Client: A tryptophan on a strand, with acidic residues close by, marks this site on UPF0231 protein KPN78578_01240. The target sequence is: MDYEFLRDITGVVKVRMSMDHEAIGHWFNEEVKGNLALLDEVEQAARTVKGSERSWQRAGHEYTLWLDGEEVMIRANQLEFSGDEIEEGMSYYDEESLSLCGVEDFLQVVAAYREFMQQR

The starting helical minibinder is: QIELTDEAYYLVYEMREAIKDPDGFRRFREALRQLRAVLGQDISMRELFELMREVEAERARLRAQ

This is the structural model for those sequences.
Amino acid sequence: MDYEFLRDITGVVKVRMSMDHEAIGHWFNEEVKGNLALLDEVEQAARTVKGSERSWQRAGHEYTLWLDGEEVMIRANQLEFSGDEIEEGMSYYDEESLSLCGVEDFLQVVAAYREFMQQR
Amino acid sequence: QIELTDEAYYLVYEMREAIKDPDGFRRFREALRQLRAVLGQDISMRELFELMREVEAERARLRAQ
Repeated sequence: MDYEFLRDITGVVKVRMSMDHEAIGHWFNEEVKGNLALLDEVEQAARTVKGSERSWQRAGHEYTLWLDGEEVMIRANQLEFSGDEIEEGMSYYDEESLSLCGVEDFLQVVAAYREFMQQR
Repeated sequence: QIELTDEAYYLVYEMREAIKDPDGFRRFREALRQLRAVLGQDISMRELFELMREVEAERARLRAQ
């Protein structure tokens, strides 16, 4: 799982994840948006569930993050967005709508994001 | 051969159903664990979405009949 941080001319930080992990980047860009207190909450949840069978989730505006002691899952809230014709149409899944990674790998991205945010 | 395909199909179907449920994260994770065990290997998210799309298309075809 690879990642990079970009800062545009207006100072806005964006996260770009490698293939298969795009929803993680979207979660940073749409839910976190520099709010380090949200990252504190997620890191605390990871510590709380570690070594147990418990899980934790947080539903955001556009993305929900779920984790247990081993994995993090980030899913678009509108994954089944067939709109007005759910019963008549096929559901389409976008690869950018769901991502999985190990908790340790995720926490490394969080740490790197914090470090990048502290850079002037 | 055919047995692995049938069991894998039902696990992918379960994952498809679980992912639509706001409370389905644990079901999804459990089905994925079992799918990895049946396949004897990991599966990428791209491969998984391809399988879920195939299951969706097959189910839609059967409903149209």

Consultant: The structures and binding effects here are inferred by computation, not observed. Changes are in the binder, and contact partners are in the target. Each mutant is compared with the parent sequence, the best so far, and only an improvement replaces it.

Client: Can you tell me whether I19→F with F25→V improves or worsens binding?

Consultant: It's predicted to worsen it. On helix 1, F19 reaches target M73 and F81 but loses L98 and the backbone hydrogen bond to R75. On helix 2, the smaller V25 drops T64 and R75, and the binder shifts.

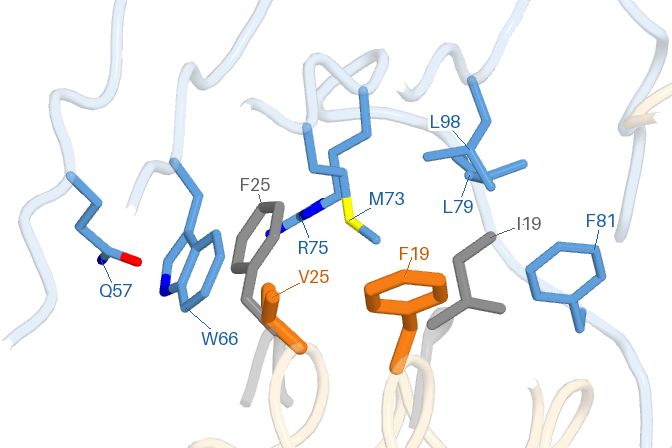
I19→F and F25→V, old side chains gray and new orange, with target W66, M73, R75 and F81 in blue. Dashes in these pictures mark polar contacts in a single prediction; the text goes by what most predictions agree on, which may be fewer bonds.

Client: Is the F25→Y, A57→S mutant worth pursuing?

Consultant: No, its predicted binding is worse. Y25 keeps the ring's packing and hydrogen-bonds to target R75, but binder R16 leaves Y93 and binder R46 loses its bond to D20. S57, on helix 3, has no lasting partner.

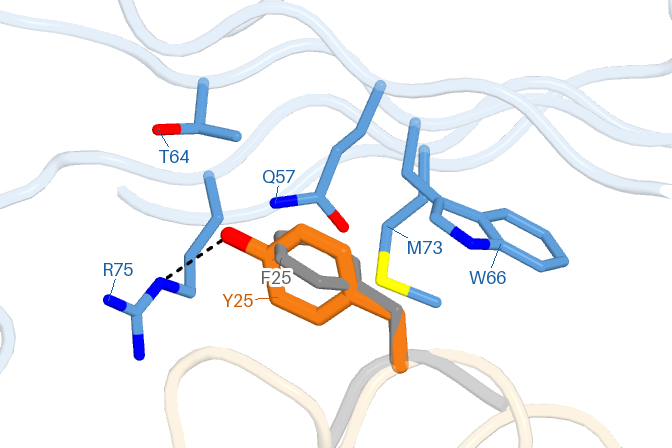
F25→Y with target T64, W66, M73 and R75.

Client: Is binding preserved, improved or reduced following F28→Q, R46→L and F49→L?

Consultant: Reduced, in the prediction. Both phenylalanines, on helices 2 and 3, rest against target L98, and neither replacement does, suggesting lost hydrophobic cover. Q28 bonds to R75, while L46 gives up target M19.

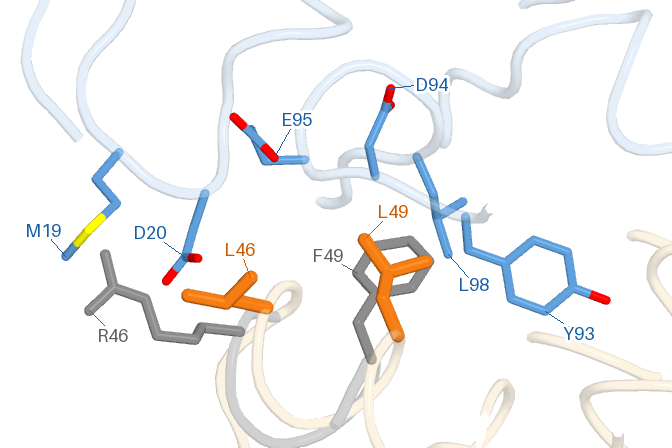
F49→L and R46→L with target M19, D20, Y93 and L98.

Client: Do I19→V, F25→I and R29→Y improve or worsen binding?

Consultant: They're expected to worsen it. The shorter V19 loses its packing, while I25 keeps the same partners. Neutral Y29 adds packing but gives up salt bridges to target D68, E70 and E71, a patch that probably prefers positive charge.

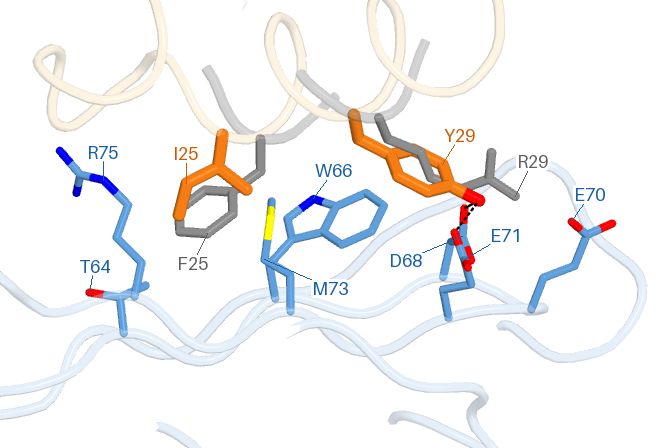
R29→Y and F25→I with target W66, D68, E70 and E71.

Client: Is Y10→E, I19→L and E56→D a combination worth pursuing?

Consultant: Yes, it's predicted to bind better and becomes the parent sequence. L19 keeps its backbone bond to target R75 and adds F81. On helix 3, the shorter D56 hydrogen-bonds to S91 and Y93, where glutamate only leans on S91. Position 10 stays off the interface. No single change can take the credit.

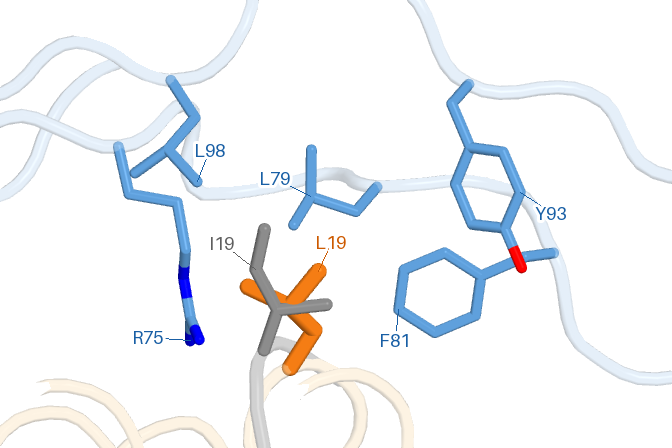
I19→L with target R75, L79, F81 and L98.

Client: Is binding preserved, improved or reduced after K20→R, F28→L and F49→Y?

Consultant: Reduced, as modelled. Binder positions 19 and 20 both lose target F81, which may outweigh Y49's new hydrogen bonds to the D94 and L98 backbone. L28 still meets M73 and L98.

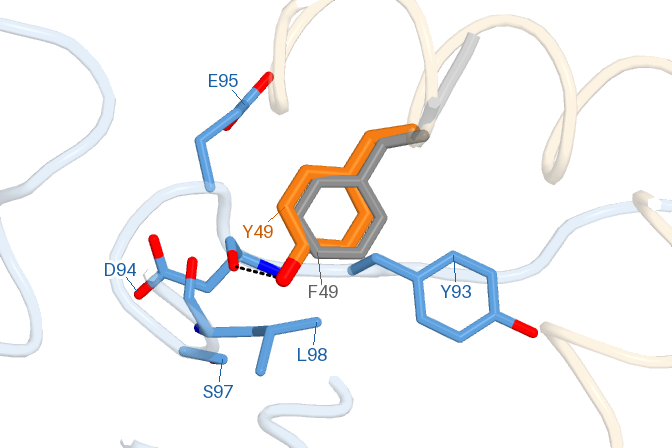
F49→Y with target Y93, D94, E95 and L98.

Client: Do D21→L, D56→N and R63→K help or hurt?

Consultant: They hurt predicted binding. Uncharged N56 lies against target M90 and loses aspartate's bonds to S91 and Y93, the likeliest cost. Loop residue 21 keeps its backbone bond to R75, and residue 63 only grazes the target either way.

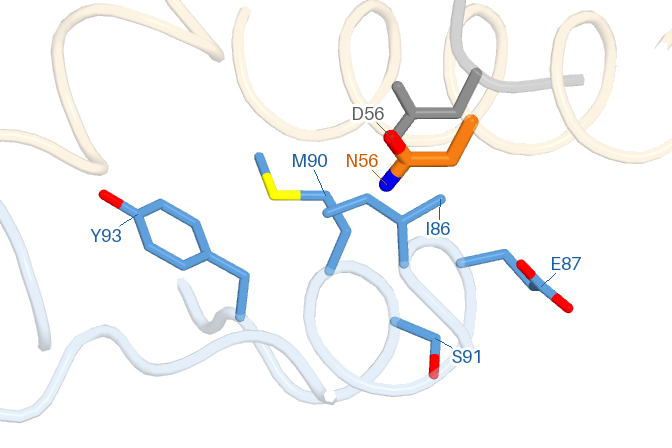
D56→N with target M90, S91 and Y93.

Client: Is the P22→G, R29→K, M52→L mutant worth pursuing?

Consultant: Yes, computed binding is better, and all three carry forward. Glycine, flexible and with the backbone NH that proline lacks, bonds the loop to target W66. K29 leaves W66 but keeps the salt bridges, and L52 largely withdraws from Y93. The binder shifts, bringing its F25 against S55 and L67.

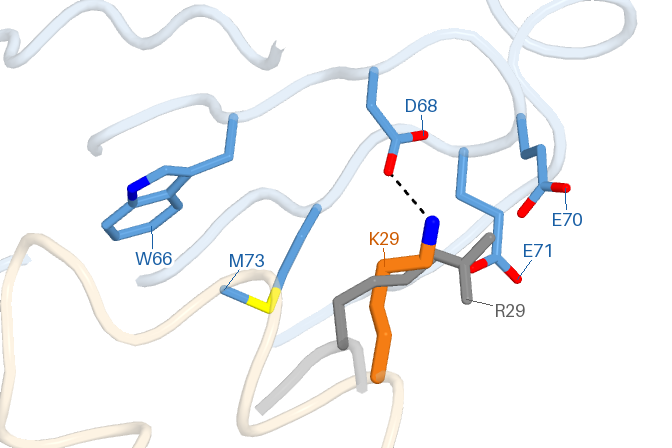
R29→K with target W66, D68, E70 and E71.

Client: Is binding preserved, improved or reduced following R16→Y, F25→I and K29→R?

Consultant: Greatly reduced, by prediction. On helix 1, Y16 keeps target F81 but cannot form arginine's salt bridge to D84. I25 loses S55, L67 and D68, and binder G22 releases W66. R29 retains the acidic partners, so it seems less to blame.

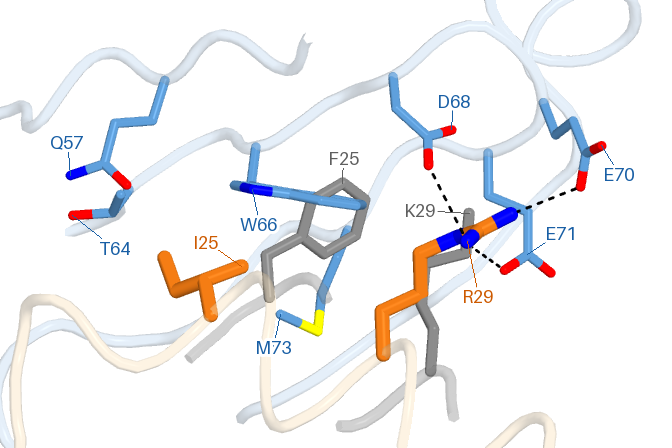
F25→I and K29→R with target W66, D68, E71 and M73.

Client: Does A8→V with R26→Q improve or worsen binding?

Consultant: It improves modelled binding, and both join the parent sequence. On helix 2, Q26 hydrogen-bonds to target D68, replacing arginine's bond to the E53 backbone. Residue 8 has no stable target contact, though an indirect contribution remains possible.

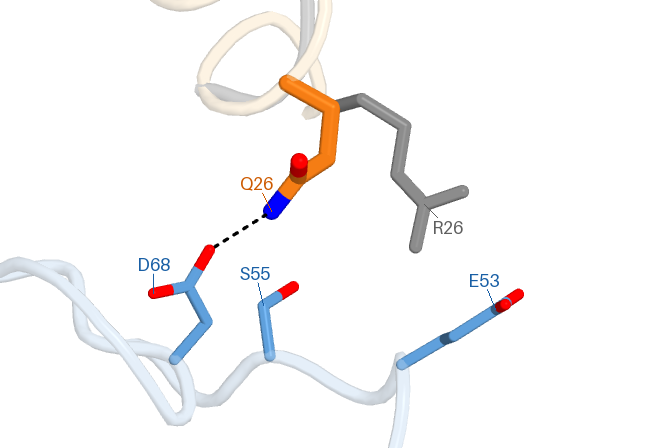
R26→Q with target E53, S55 and D68.

Client: Is the K20→R, L32→F, I43→V mutant worth pursuing?

Consultant: Not for binding; the prediction is about the same. The larger F32, on helix 2, settles against target L100, while R20 keeps F81 but loses the D84 salt bridge. Those effects may cancel. Loop residue 43 stays out of contact.

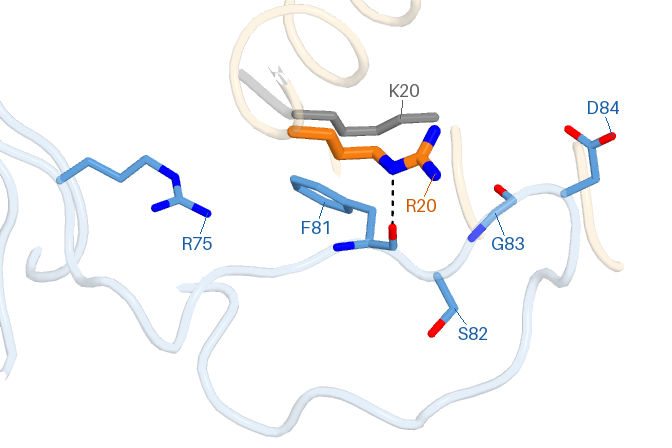
K20→R with target F81 and D84.

Client: Is binding preserved, improved or reduced with L19→M and D56→Y?

Consultant: It's computed to be reduced. Binder M19 loses leucine's packing on target F81 and L98. In the parent sequence, D56 now hydrogen-bonds to S82, G83 and Y93; bulky tyrosine trades that network for packing against M90 and Y93.

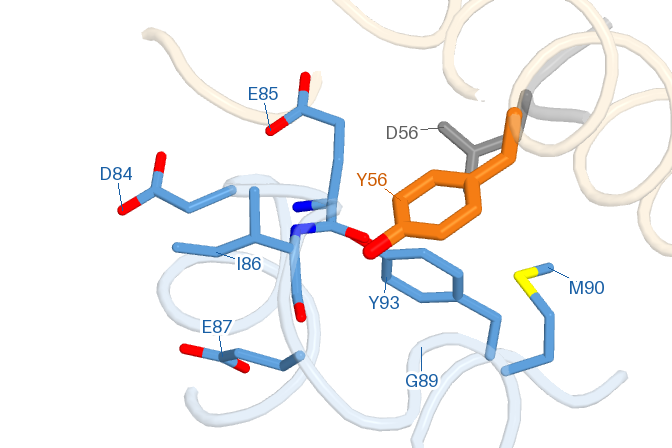
D56→Y with target D84, M90 and Y93.

Client: Do M45→T, A60→T and R63→H improve or worsen binding?

Consultant: They worsen predicted binding sharply. All lie on helix 3. The short T45 loses methionine's reach to target E95 and L98 and its backbone bond to D20, plausibly the main cost. T60 only brushes the target, and H63 keeps the bond to G83.

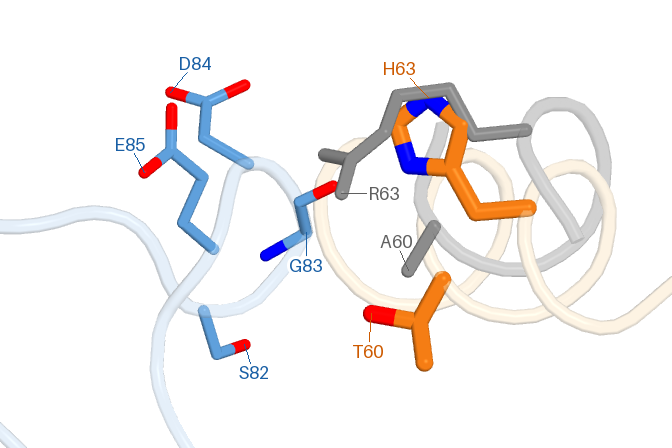
R63→H and A60→T with target S82, G83 and D84.

Client: Is L19→I with F49→H worth pursuing?

Consultant: Not for binding, which is expected to stay roughly level. The binder shifts, and I19 swaps target F81 for L79 and R75 packing while keeping L98. H49 loses L79 and L98, but its polar ring bonds to D20 and Y93, perhaps compensating.

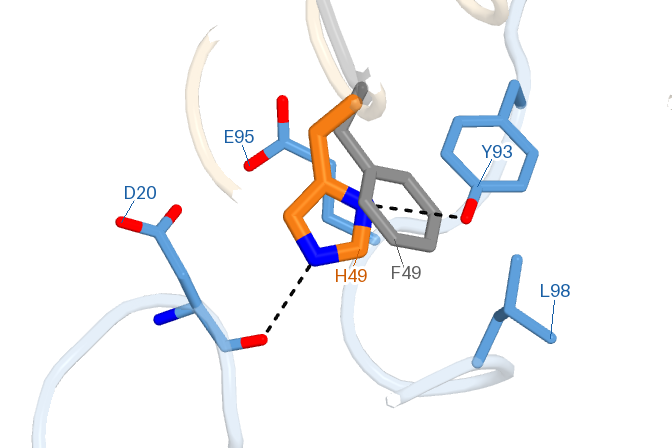
F49→H, the old binder laid onto the new pose, with target D20, Y93, E95 and L98.

Client: Is binding preserved, improved or reduced following K29→Q and D56→N?

Consultant: Much reduced, in the model. Both changes remove a charge, and the binder moves. Q29 hydrogen-bonds to target E71 but forms no salt bridges, and N56 loses its hold on F81, S82, G83 and Y93.

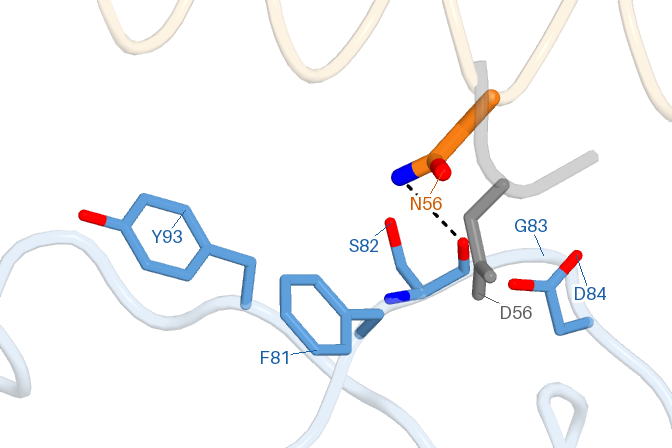
D56→N with target F81, S82, G83 and Y93.

Client: Does G22→Y with D56→L help or hurt?

Consultant: It's predicted to hurt badly. Y22 keeps the backbone bond to target W66 and adds Q57, so suspicion falls on L56, which touches Y93 but has no polar group to replace aspartate's hydrogen bonds.

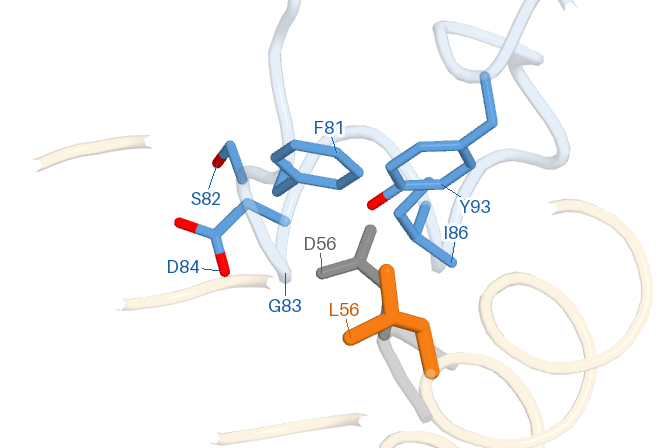
D56→L with target S82, G83 and Y93.

Client: Is the L32→A, R46→F mutant worth pursuing?

Consultant: Not for binding; it's essentially unchanged in the prediction. A32 loses only a glancing contact with target L100, and residue 46 skims D20 and E95 with either side chain.

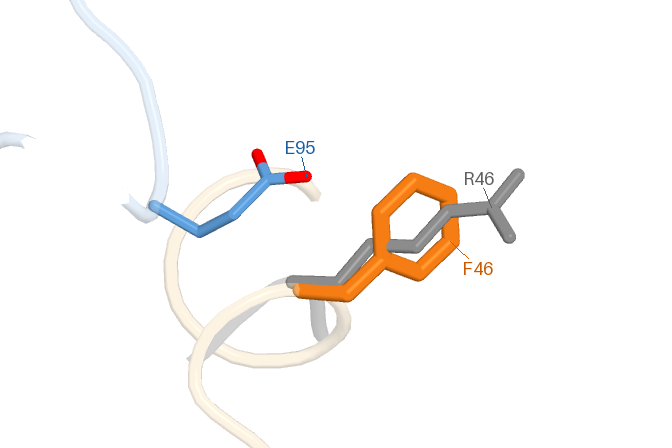
R46→F with target E95.

Client: Is binding preserved, improved or reduced after F25→Y and L32→G?

Consultant: Strongly reduced, as computed. Y25 bonds to the target's E71 backbone but loses S55 and L67, and binder G22 lets go of W66. G32 forfeits little contact, though glycine may destabilize helix 2.

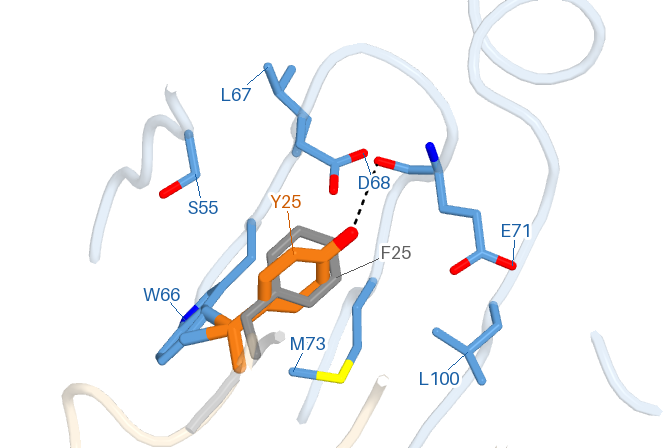
F25→Y with target S55, W66, L67 and E71.

Client: Which design comes out best overall?

Consultant: The one carrying A8→V, Y10→E, I19→L, P22→G, R26→Q, R29→K, M52→L and E56→D. It's predicted to bind far better than the start, with a confidently modelled interface: QIELTDEVYELVYEMREALKDGDGFQRFKEALRQLRAVLGQDISMRELFELLREVDAERARLRAQ

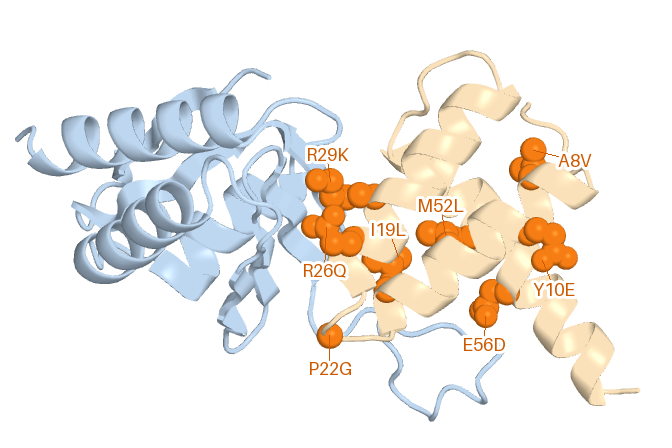
The final complex, target pale blue and binder pale orange, with side chains that differ from the start as orange spheres.

Client: What does this target want from a binder?

Consultant: The predictions favor a hydrophobic center with polar anchors around it, though grouped changes make each preference an inference. The center uses leucine or perhaps isoleucine at binder position 19, F25 against target W66 and M73, and binder F28, M45 and F49 around target L98. Histidine at 49 looks tolerable alongside I19.

Around that, they favor a positive residue at 29 for target D68, E70 and E71, and aspartate at 56 for target S82, G83 and Y93. Binder R16 and K20 pair with target D84, while binder G22 and Q26 bond to target W66 and D68.

They argue against replacing F25, even with tyrosine, shortening M45 to threonine, or neutralizing position 29 or 56. Positions 32 and 46 look more forgiving, but glycine at 32 is best avoided.